An arginine stood out at this site, the only charged residue that the target's strands contributed to a largely hydrophobic surface. The target was a nuclear transport factor 2 family protein from an Anaerolineales bacterium, and the binder was a 76-residue helical minibinder.

Target sequence: MVRPARPVALMTTPSPLQAAAAFLEAFDNLDWEPFSRAIAPDATIFMPFANVIRRLDGHEQIAAVFQPFFAQVRQQRPGPPYLNLHPLDLTCQQSGHLALVTFHLDDGPIWCRRTLIFEQLQGQWLLIHLHASNMPTIPTPS

Starting binder: MTEKEKKEKVFDLAKNLLIAYEVGGISEEDVMDQYRKDFTDKEIKVIRDLVLMFYQQRGLTEERLEEIYEEVKKLN

The two are predicted to dock like this:
């Protein structure tokens, strides 16, 4: 087994898994600056927020949804961390300058499927697409 | 606890459960445990079942929050 060499700061590029971890940490901390900085300007997002049905296109639409959401969560939960996310089955599939990072979240009654797509732009892995779907694991009563 | 205080706590639990279901990965048991001092197990279950149902039907409104509180009141 080959252990990774110590990175030389100017000569190493962060991996897409490191970018995903940093993005999820920013989300977990509701930290707007690094969260938004990790997202490409033309990124698209599907989020399973109950009142957001359509795809969010670009920074303006993403901010219009996520900034109020961050504020709401800060009012209702202690933190940091506010969300305490625990990704399961985290994997990365890389093809050239694109990386597909997928994982699950287990919320008890809801099994969550998450897809993050990063593109390497000017030496940085930026999120260009996020798709989140939630699936009930227990049939809805009534 | 007063009727007003109980209503506020029903709303708080409902809103926190909705956040958990939207984000994914937040344990609903951890959320509900924060309220076991305030509510019986029956009351928590009613709130939880209604929030989960309303999440699947585009979430909570003021009207739906009031409906949850009214259902909790029926348990005496």
């Amino acid at each position: 087994m080959v252990r990774p060499a110590r990175p030389v700061a100017l000569m190493t590029t962060p991996s897409p898994l490191q970018a995903a971890a940093a993005f999820l940490e920013a989300f977990d901390n509701l930290d707007w600056e690094p969260f938004s900085r990790a997202i490409a300007p033309d990124a698209t997002i599907f989020m399973p927020f109950a009142n957001v049905i359509r795809r969010l296109d670009g920074h303006e639409q993403i901010a219009a949804v996520f900034q109020p959401f961050f504020a709401q969560v800060r009012q209702q939960r202690p933190g940091p961390p506010y969300l305490n996310l625990h990704p399961l089955d985290l994997t990365c599939q890389q093809s050239g300058h694109l990386a597909l990072v997928t994982f699950h979240l287990d919320d008890g009654p809801i099994w969550c499927r998450r897809t993050l797509i990063f593109e390497q732009l000017q030496g940085q892995w930026l999120l260009i697409h996020l798709h989140a779907s939630n699936m009930p694991t227990i049939p809805t009563p009534s | 606890m007063t009727e007003k205080e109980k209503k506020e706590k029903v709303f708080d639990l409902a809103k926190n459960l909705l956040i958990a279901y939207e984000v994914g990965g937040i344990s609903e048991e951890d959320v509900m445990d924060q309220y076991r001092k305030d509510f019986t197990d029956k009351e928590i279950k009613v709130i939880r079942d209604l929030v989960l149902m309303f999440y699947q039907q585009r979430g909570l409104t003021e009207e739906r929050l009031e409906e949850i509180y009214e259902e909790v009141k029926k348990l005496n």

All structures here were modelled, so every effect on binding is a prediction, not a measurement. Each mutant was built from, and compared with, the best design so far, the incumbent.

## Two glycines and Met53

With G24L, G25R and M53S adopted, the target was predicted to be held far more weakly. No reliable pose emerged. Both binder glycines had grazed the target's Leu105, Asp107 and Cys112, whereas Met53 had no steady contact. Crowding was plausible, though no single change could be blamed.

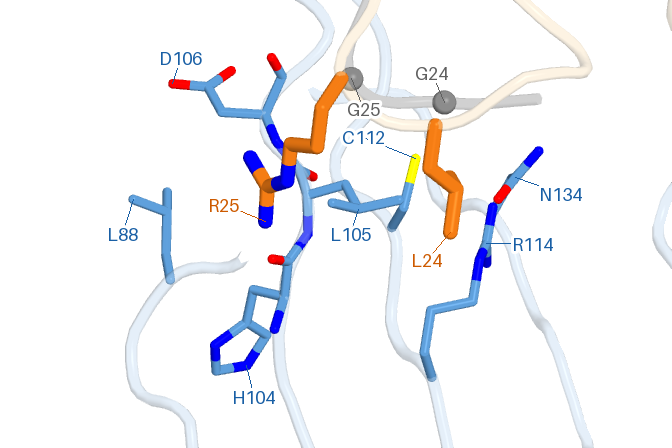
G25R and G24L laid onto the earlier pose near the target's Leu105, Cys112 and Arg114, with old side chains gray, new ones orange and target residues blue. Only one of the repeated predictions is pictured each time, with dashes for its possible hydrogen bonds; the discussion ignores those that don't recur across predictions.

## Glu22 in the first helix

E22L left the predicted hold far looser than the incumbent's. Glutamate had rested against the target's Phe49 and hydrogen-bonded to the backbone of its Ala50. Leucine's side chain cannot make that bond, which may explain why the mutant found no dependable pose.

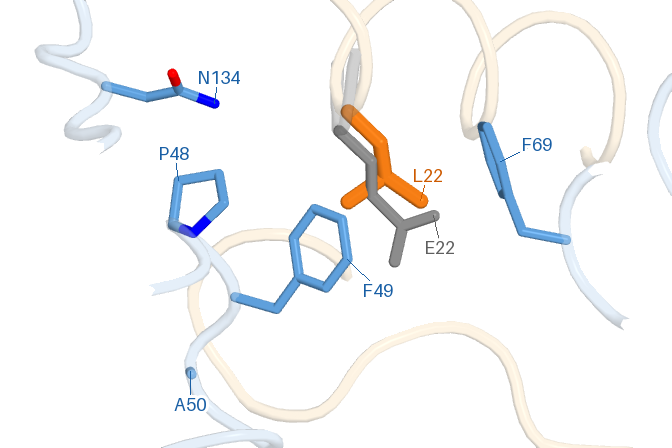
E22L beside the target's Phe49 and Ala50.

## The hydroxyl of Tyr21

Y21F, placed in the incumbent, left predicted binding about where it was. Both rings lay against the target's Pro109 and Ile110, with the same backbone hydrogen bond to its Asn134. The hydroxyl seemed dispensable, but tyrosine stayed.

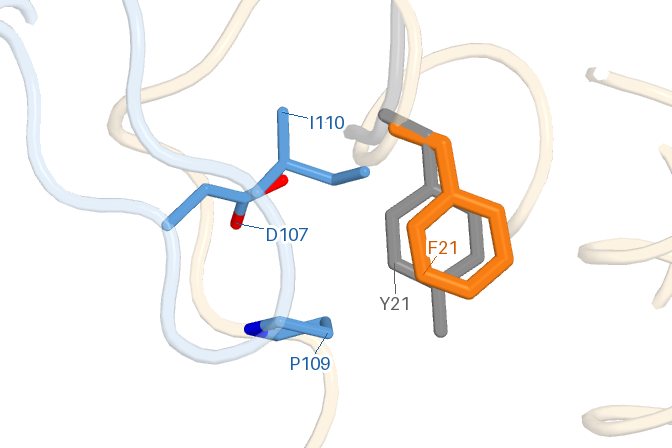
Y21F beside the target's Pro109 and Ile110.

## Gln57 after the third helix

With Q57E, the target was expected to be held about equally tightly. Neither residue made steady contact, so the added charge had no evident partner. The incumbent stood.

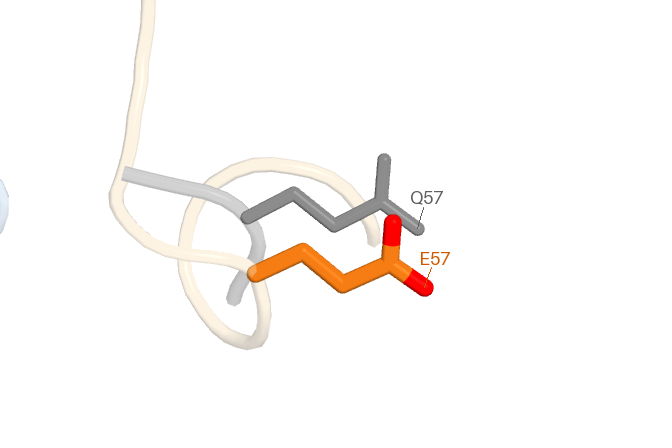
Q57E, with no target residue close enough to draw.

## Tyr21, Gly24 and Arg58

Y21W, G24H and R58K together left the modelled hold much looser, with no convincing pose. Larger side chains had arrived at two binder positions already touching the target, and Arg58 had leaned on the target's Ile53. Their effects could not be separated.

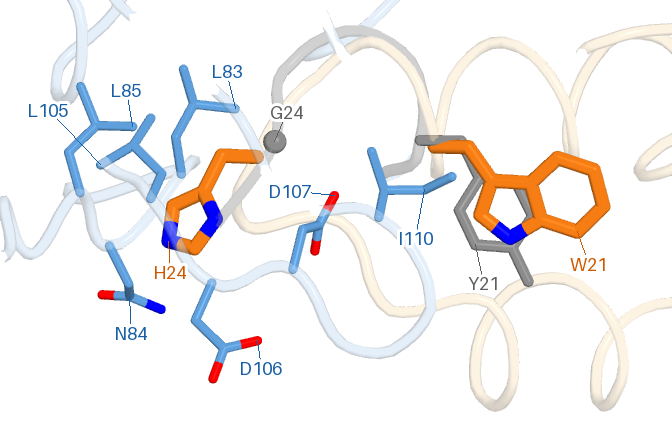
G24H and Y21W near the target's Leu85, Leu105 and Ile110.

## Arg48 in the third helix

R48Y left computed binding essentially unmoved. Tyrosine settled against the target's Pro109, which arginine had only brushed, but the binder's Glu28 now lay near the target's like-charged Asp107. Perhaps the two effects cancelled; arginine stayed.

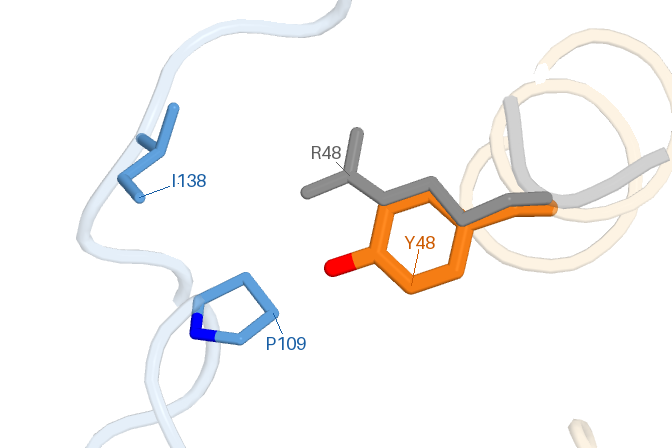
R48Y near the target's Pro109 and Ile138.

## Asn16, Ile19 and Gly59

With N16D, I19F and G59P adopted, the target was predicted to be held more tightly, and this mutant became the incumbent. Asp16 hydrogen-bonded to the target's Gln76, where asparagine had simply rested. Phe19 kept isoleucine's contacts with the target's Val73 and Gln76 and also reached Phe69 and Gln72, as suits a broad ring against a helix. Pro59, like glycine, only skimmed the target's Ala50.

Elsewhere, the binder's Val23 gained the target's Phe49, and the backbone of Gly25 bonded to the target's Asn84 and Asp107. The binder's Tyr55 lost its contacts with the target's Pro48 and Ala50. The credit belonged to the three changes jointly.

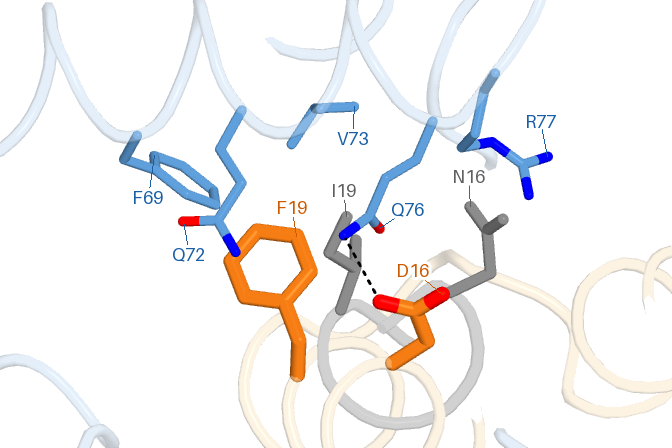
I19F and N16D beside the target's Phe69, Gln72, Val73 and Gln76.

## Tyr21, Gly24 and Tyr55

Y21W, G24A and Y55F left the predicted hold far looser, and no trustworthy pose remained. The mutant enlarged Tyr21, added a methyl at Gly24 and removed the hydroxyl from Tyr55, which had hydrogen-bonded to the target's Asn134. Any of these could have contributed.

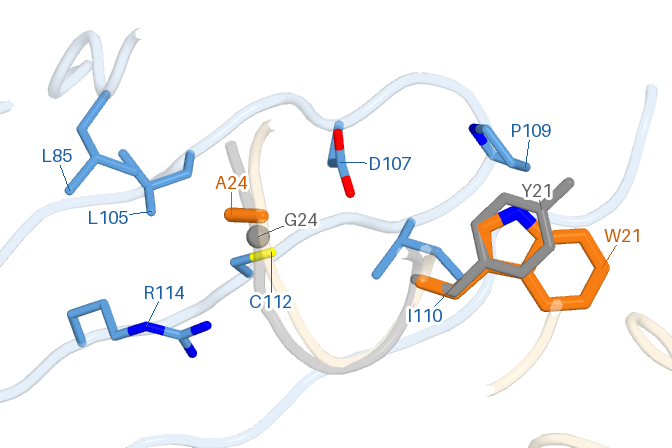
G24A and Y21W near the target's Leu105, Ile110 and Cys112.

## Phe19, Ile26 and Asp30

F19Y, I26M and D30R, placed in the incumbent, shifted predicted binding sharply for the worse. The pose became uncertain. Asp30 had formed a salt bridge with the target's Arg77, so reversing its charge invited repulsion. But Phe19's packing and Ile26's, against the target's Arg77 and Leu83, were also at stake.

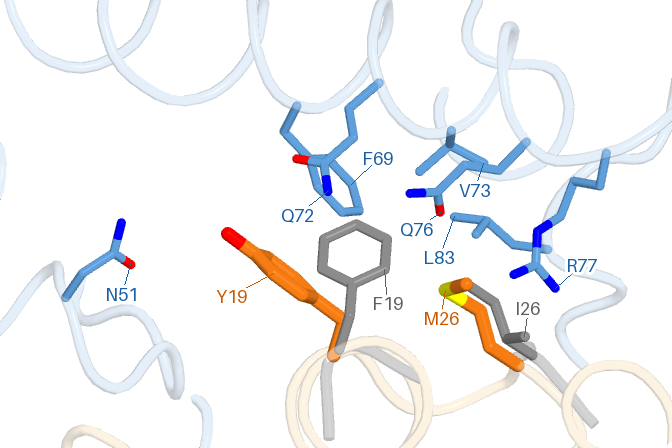
F19Y and I26M near the target's Phe69, Val73, Arg77 and Leu83.

## Ser27 before the second helix

With S27P, the target was expected to be held more tightly, and proline was carried forward. Both residues merely grazed the target's Arg77, so contacts did not explain the gain. Proline restricts the backbone and may have steadied the binding loop.

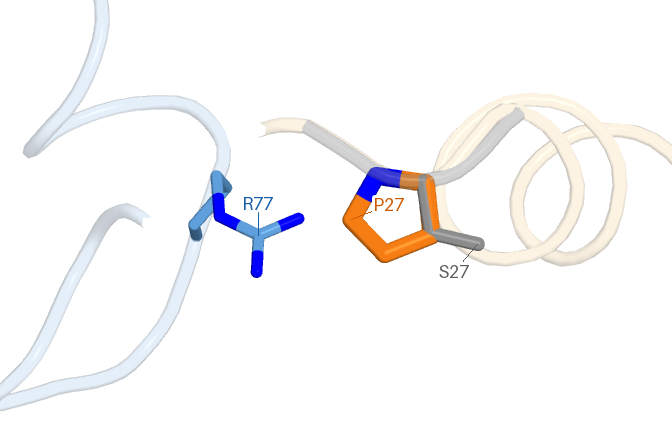
S27P beside the target's Arg77.

## Gly24 alone

G24N left the modelled hold much looser. Where glycine had only skimmed the surface, asparagine packed against the target's Leu105 and hydrogen-bonded to its Arg114. The binder's Gly25 gained a bond to the target's Arg77 but lost its backbone pairing with Asn84, and the binder's Val23 and Ile26 both let go of the target's Leu83. A side chain here apparently displaced the loop, consistent with the earlier leucine, histidine and alanine mutants.

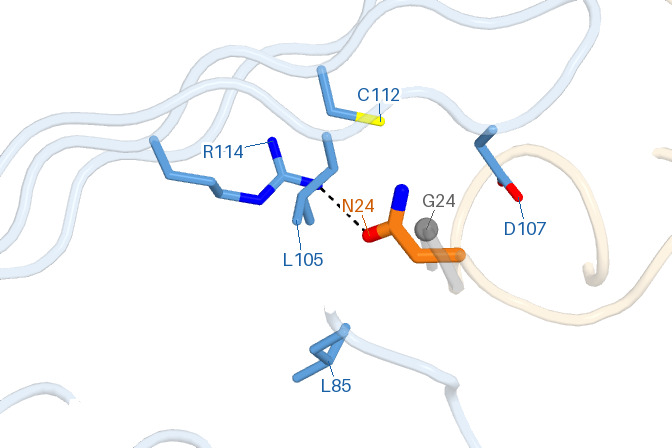
G24N among the target's Leu105, Cys112 and Arg114.

## Tyr21, Glu28 and Met53

Y21H, E28N and M53F shifted computed binding strongly downward, leaving no credible pose. The binder's Tyr21 and Glu28 had both lain against the target's Pro109, while Met53 barely met the target's tail. Polar histidine may have suited the greasy patch poorly, but it was never tested alone.

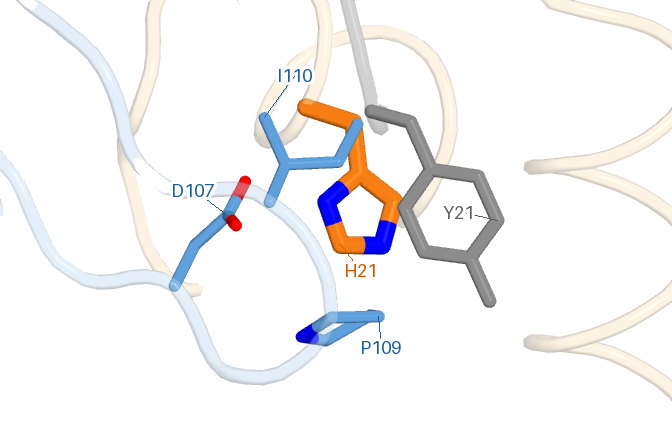
Y21H near the target's Asp107, Pro109 and Ile110.

## Gln34 in the second helix

With Q34K, the target was predicted to be held about as tightly as before. Glutamine had hydrogen-bonded to the backbone of the target's Gln76, a residue that lysine only brushed. That bond seemed to matter little, though glutamine stayed.

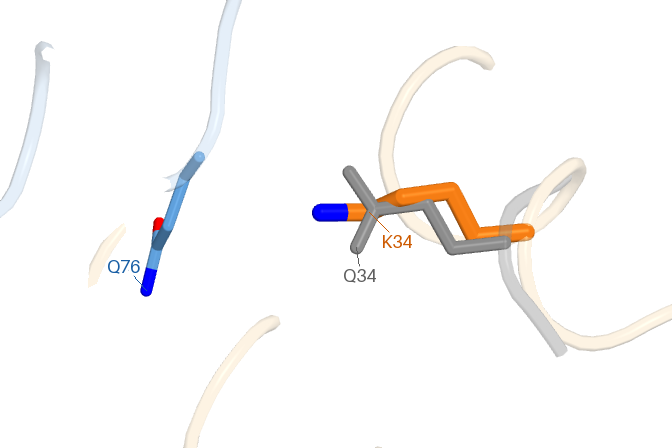
Q34K beside the target's Gln76.

## Val46 in the third helix

V46T left the predicted hold tighter, and this mutant became the incumbent. Threonine resembles valine in shape but carries a hydroxyl. Neither steadily touched the target, so the contacts offered no explanation.

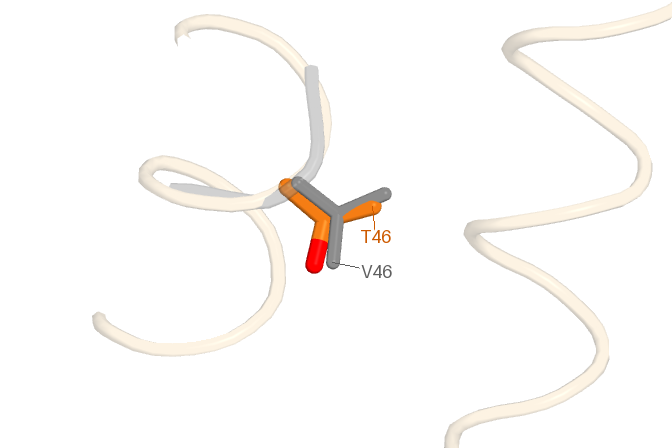
V46T, with no target residue within drawing range.

## Val23 in the first helix

V23A, placed in the incumbent, shifted modelled binding unfavorably. Alanine kept the target's Phe49 and Phe69 and the backbone bond to its Arg114, but no longer reached Leu83. The binder's Phe19 picked up the target's Phe49, while Tyr55 lost its packing against the target's Asn134. Alanine probably underfilled this hydrophobic pocket.

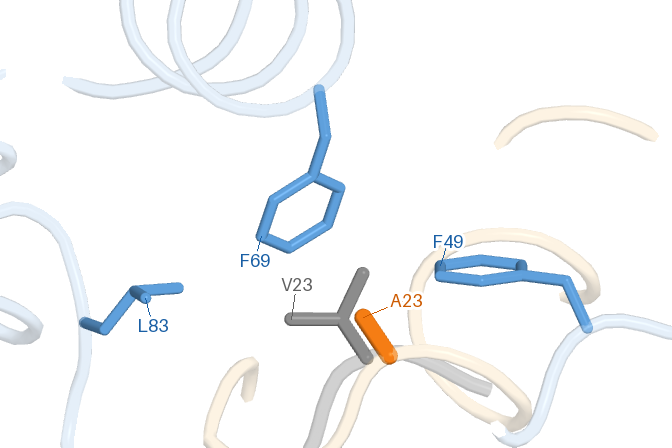
V23A among the target's Phe49, Phe69 and Leu83.

## Lys6, Glu22 and Val23

With K6R, E22Q and V23F, the target was expected to be held far more weakly. Binder position 6 remained without steady contact. Gln22 lost the bond to the target's Ala50 backbone, which can donate a hydrogen bond to a carboxylate. Phe23 additionally reached the target's Phe27 and Val73, yet lost the backbone bond to its Arg114. Either loss might have outweighed the extra packing.

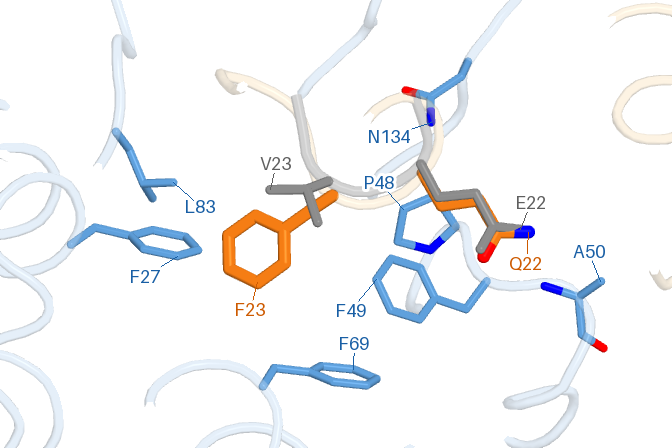
V23F and E22Q near the target's Phe27, Phe49, Ala50 and Phe69.

## The ring of Tyr55

Y55A left the predicted hold far looser. Tyrosine had packed against the target's Ile110, Asn134 and Pro136 and hydrogen-bonded to Asn134; alanine kept none of this. The binder's Gly25 also lost its bond to the target's Asp107. The tyrosine appeared to anchor the third helix.

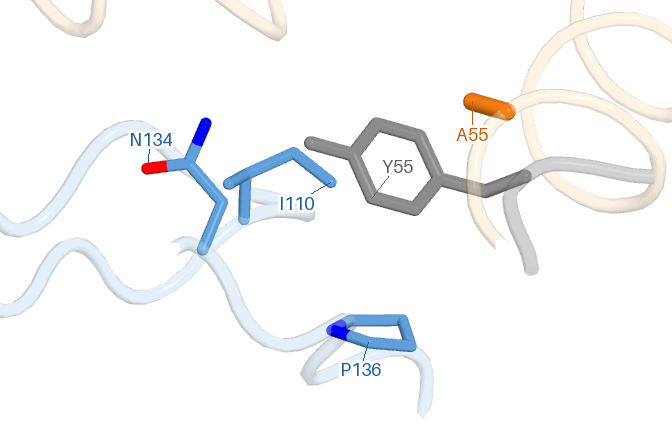
Y55A beside the target's Ile110, Asn134 and Pro136.

## Pro27 in the loop

P27R moved computed binding unfavorably. Proline's light touch on the target's Arg77 disappeared, and arginine found no steady partner. As with serine, a more flexible backbone was a possible cause, here perhaps joined by charge repulsion.

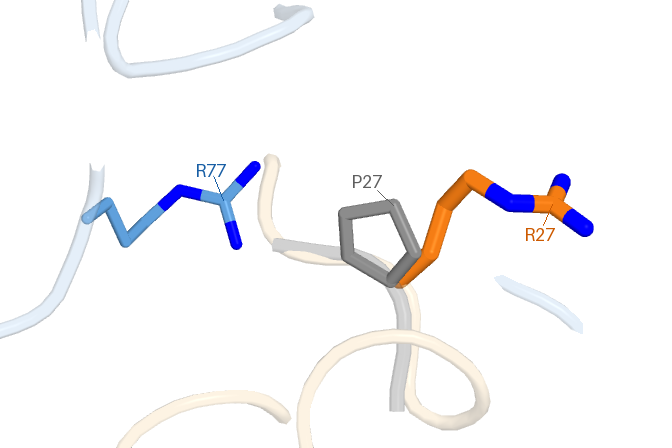
P27R near the target's Arg77.

## Gln56 after the third helix

With Q56L, the target was predicted to be held more weakly. Both side chains rested on the target's Pro136, so the contacts did not account for the loss. Glutamine stayed.

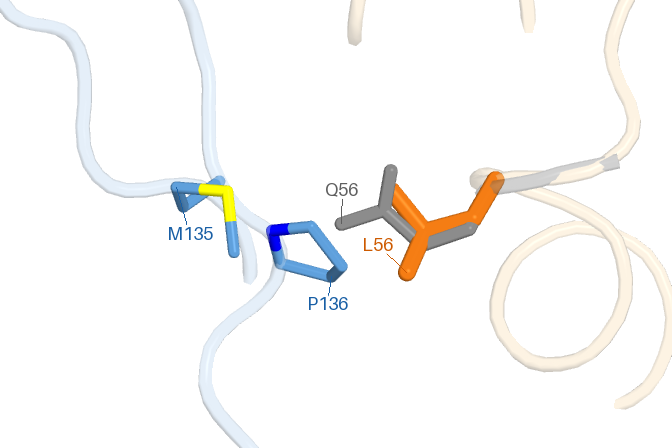
Q56L beside the target's Met135 and Pro136.

## What the target wanted

The best design carried N16D, I19F, S27P, V46T and G59P. Its interface was modelled with confidence, and its predicted binding far exceeded that of the start.

Final binder: MTEKEKKEKVFDLAKDLLFAYEVGGIPEEDVMDQYRKDFTDKEIKTIRDLVLMFYQQRPLTEERLEEIYEEVKKLN

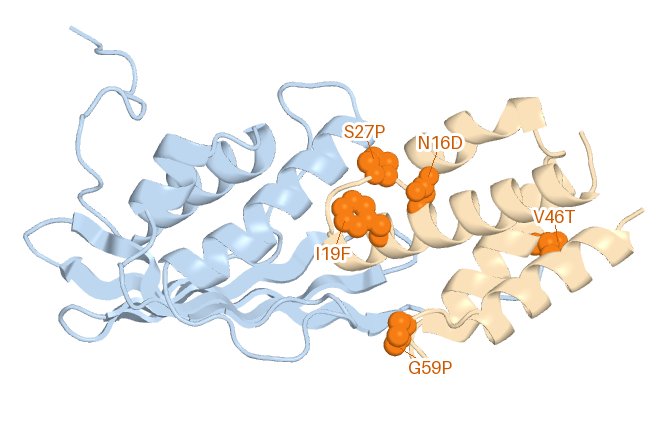
The whole final complex, with the target pale blue, the binder pale orange and side chains differing from the start as orange spheres.

The predictions favored a compact stretch of binder at the heart of the interface. It had an aromatic ring at 21 against the target's Pro109 and Ile110, glutamate at 22 for the target's Ala50 backbone, and valine at 23 among the target's Phe49, Phe69 and Leu83. Glycines at 24 and 25 let the loop lie close, and proline suited 27. On the third helix, they favored tyrosine at 55 against the target's Ile110, Asn134 and Pro136, with glutamine beside it.

Asp16, Phe19 and Pro59 were favored as a group, and Thr46 for reasons unexplained. The binder's Ile26 and Asp30 complemented the target's Arg77, though neither was tested alone.

The predictions argued against a side chain at 24, losing the carboxylate at 22, shrinking 23 or 55, and placing arginine at 27 or leucine at 56. Extra contacts were no guarantee of better predicted binding, particularly when they cost the binder its backbone hydrogen bonds to the target.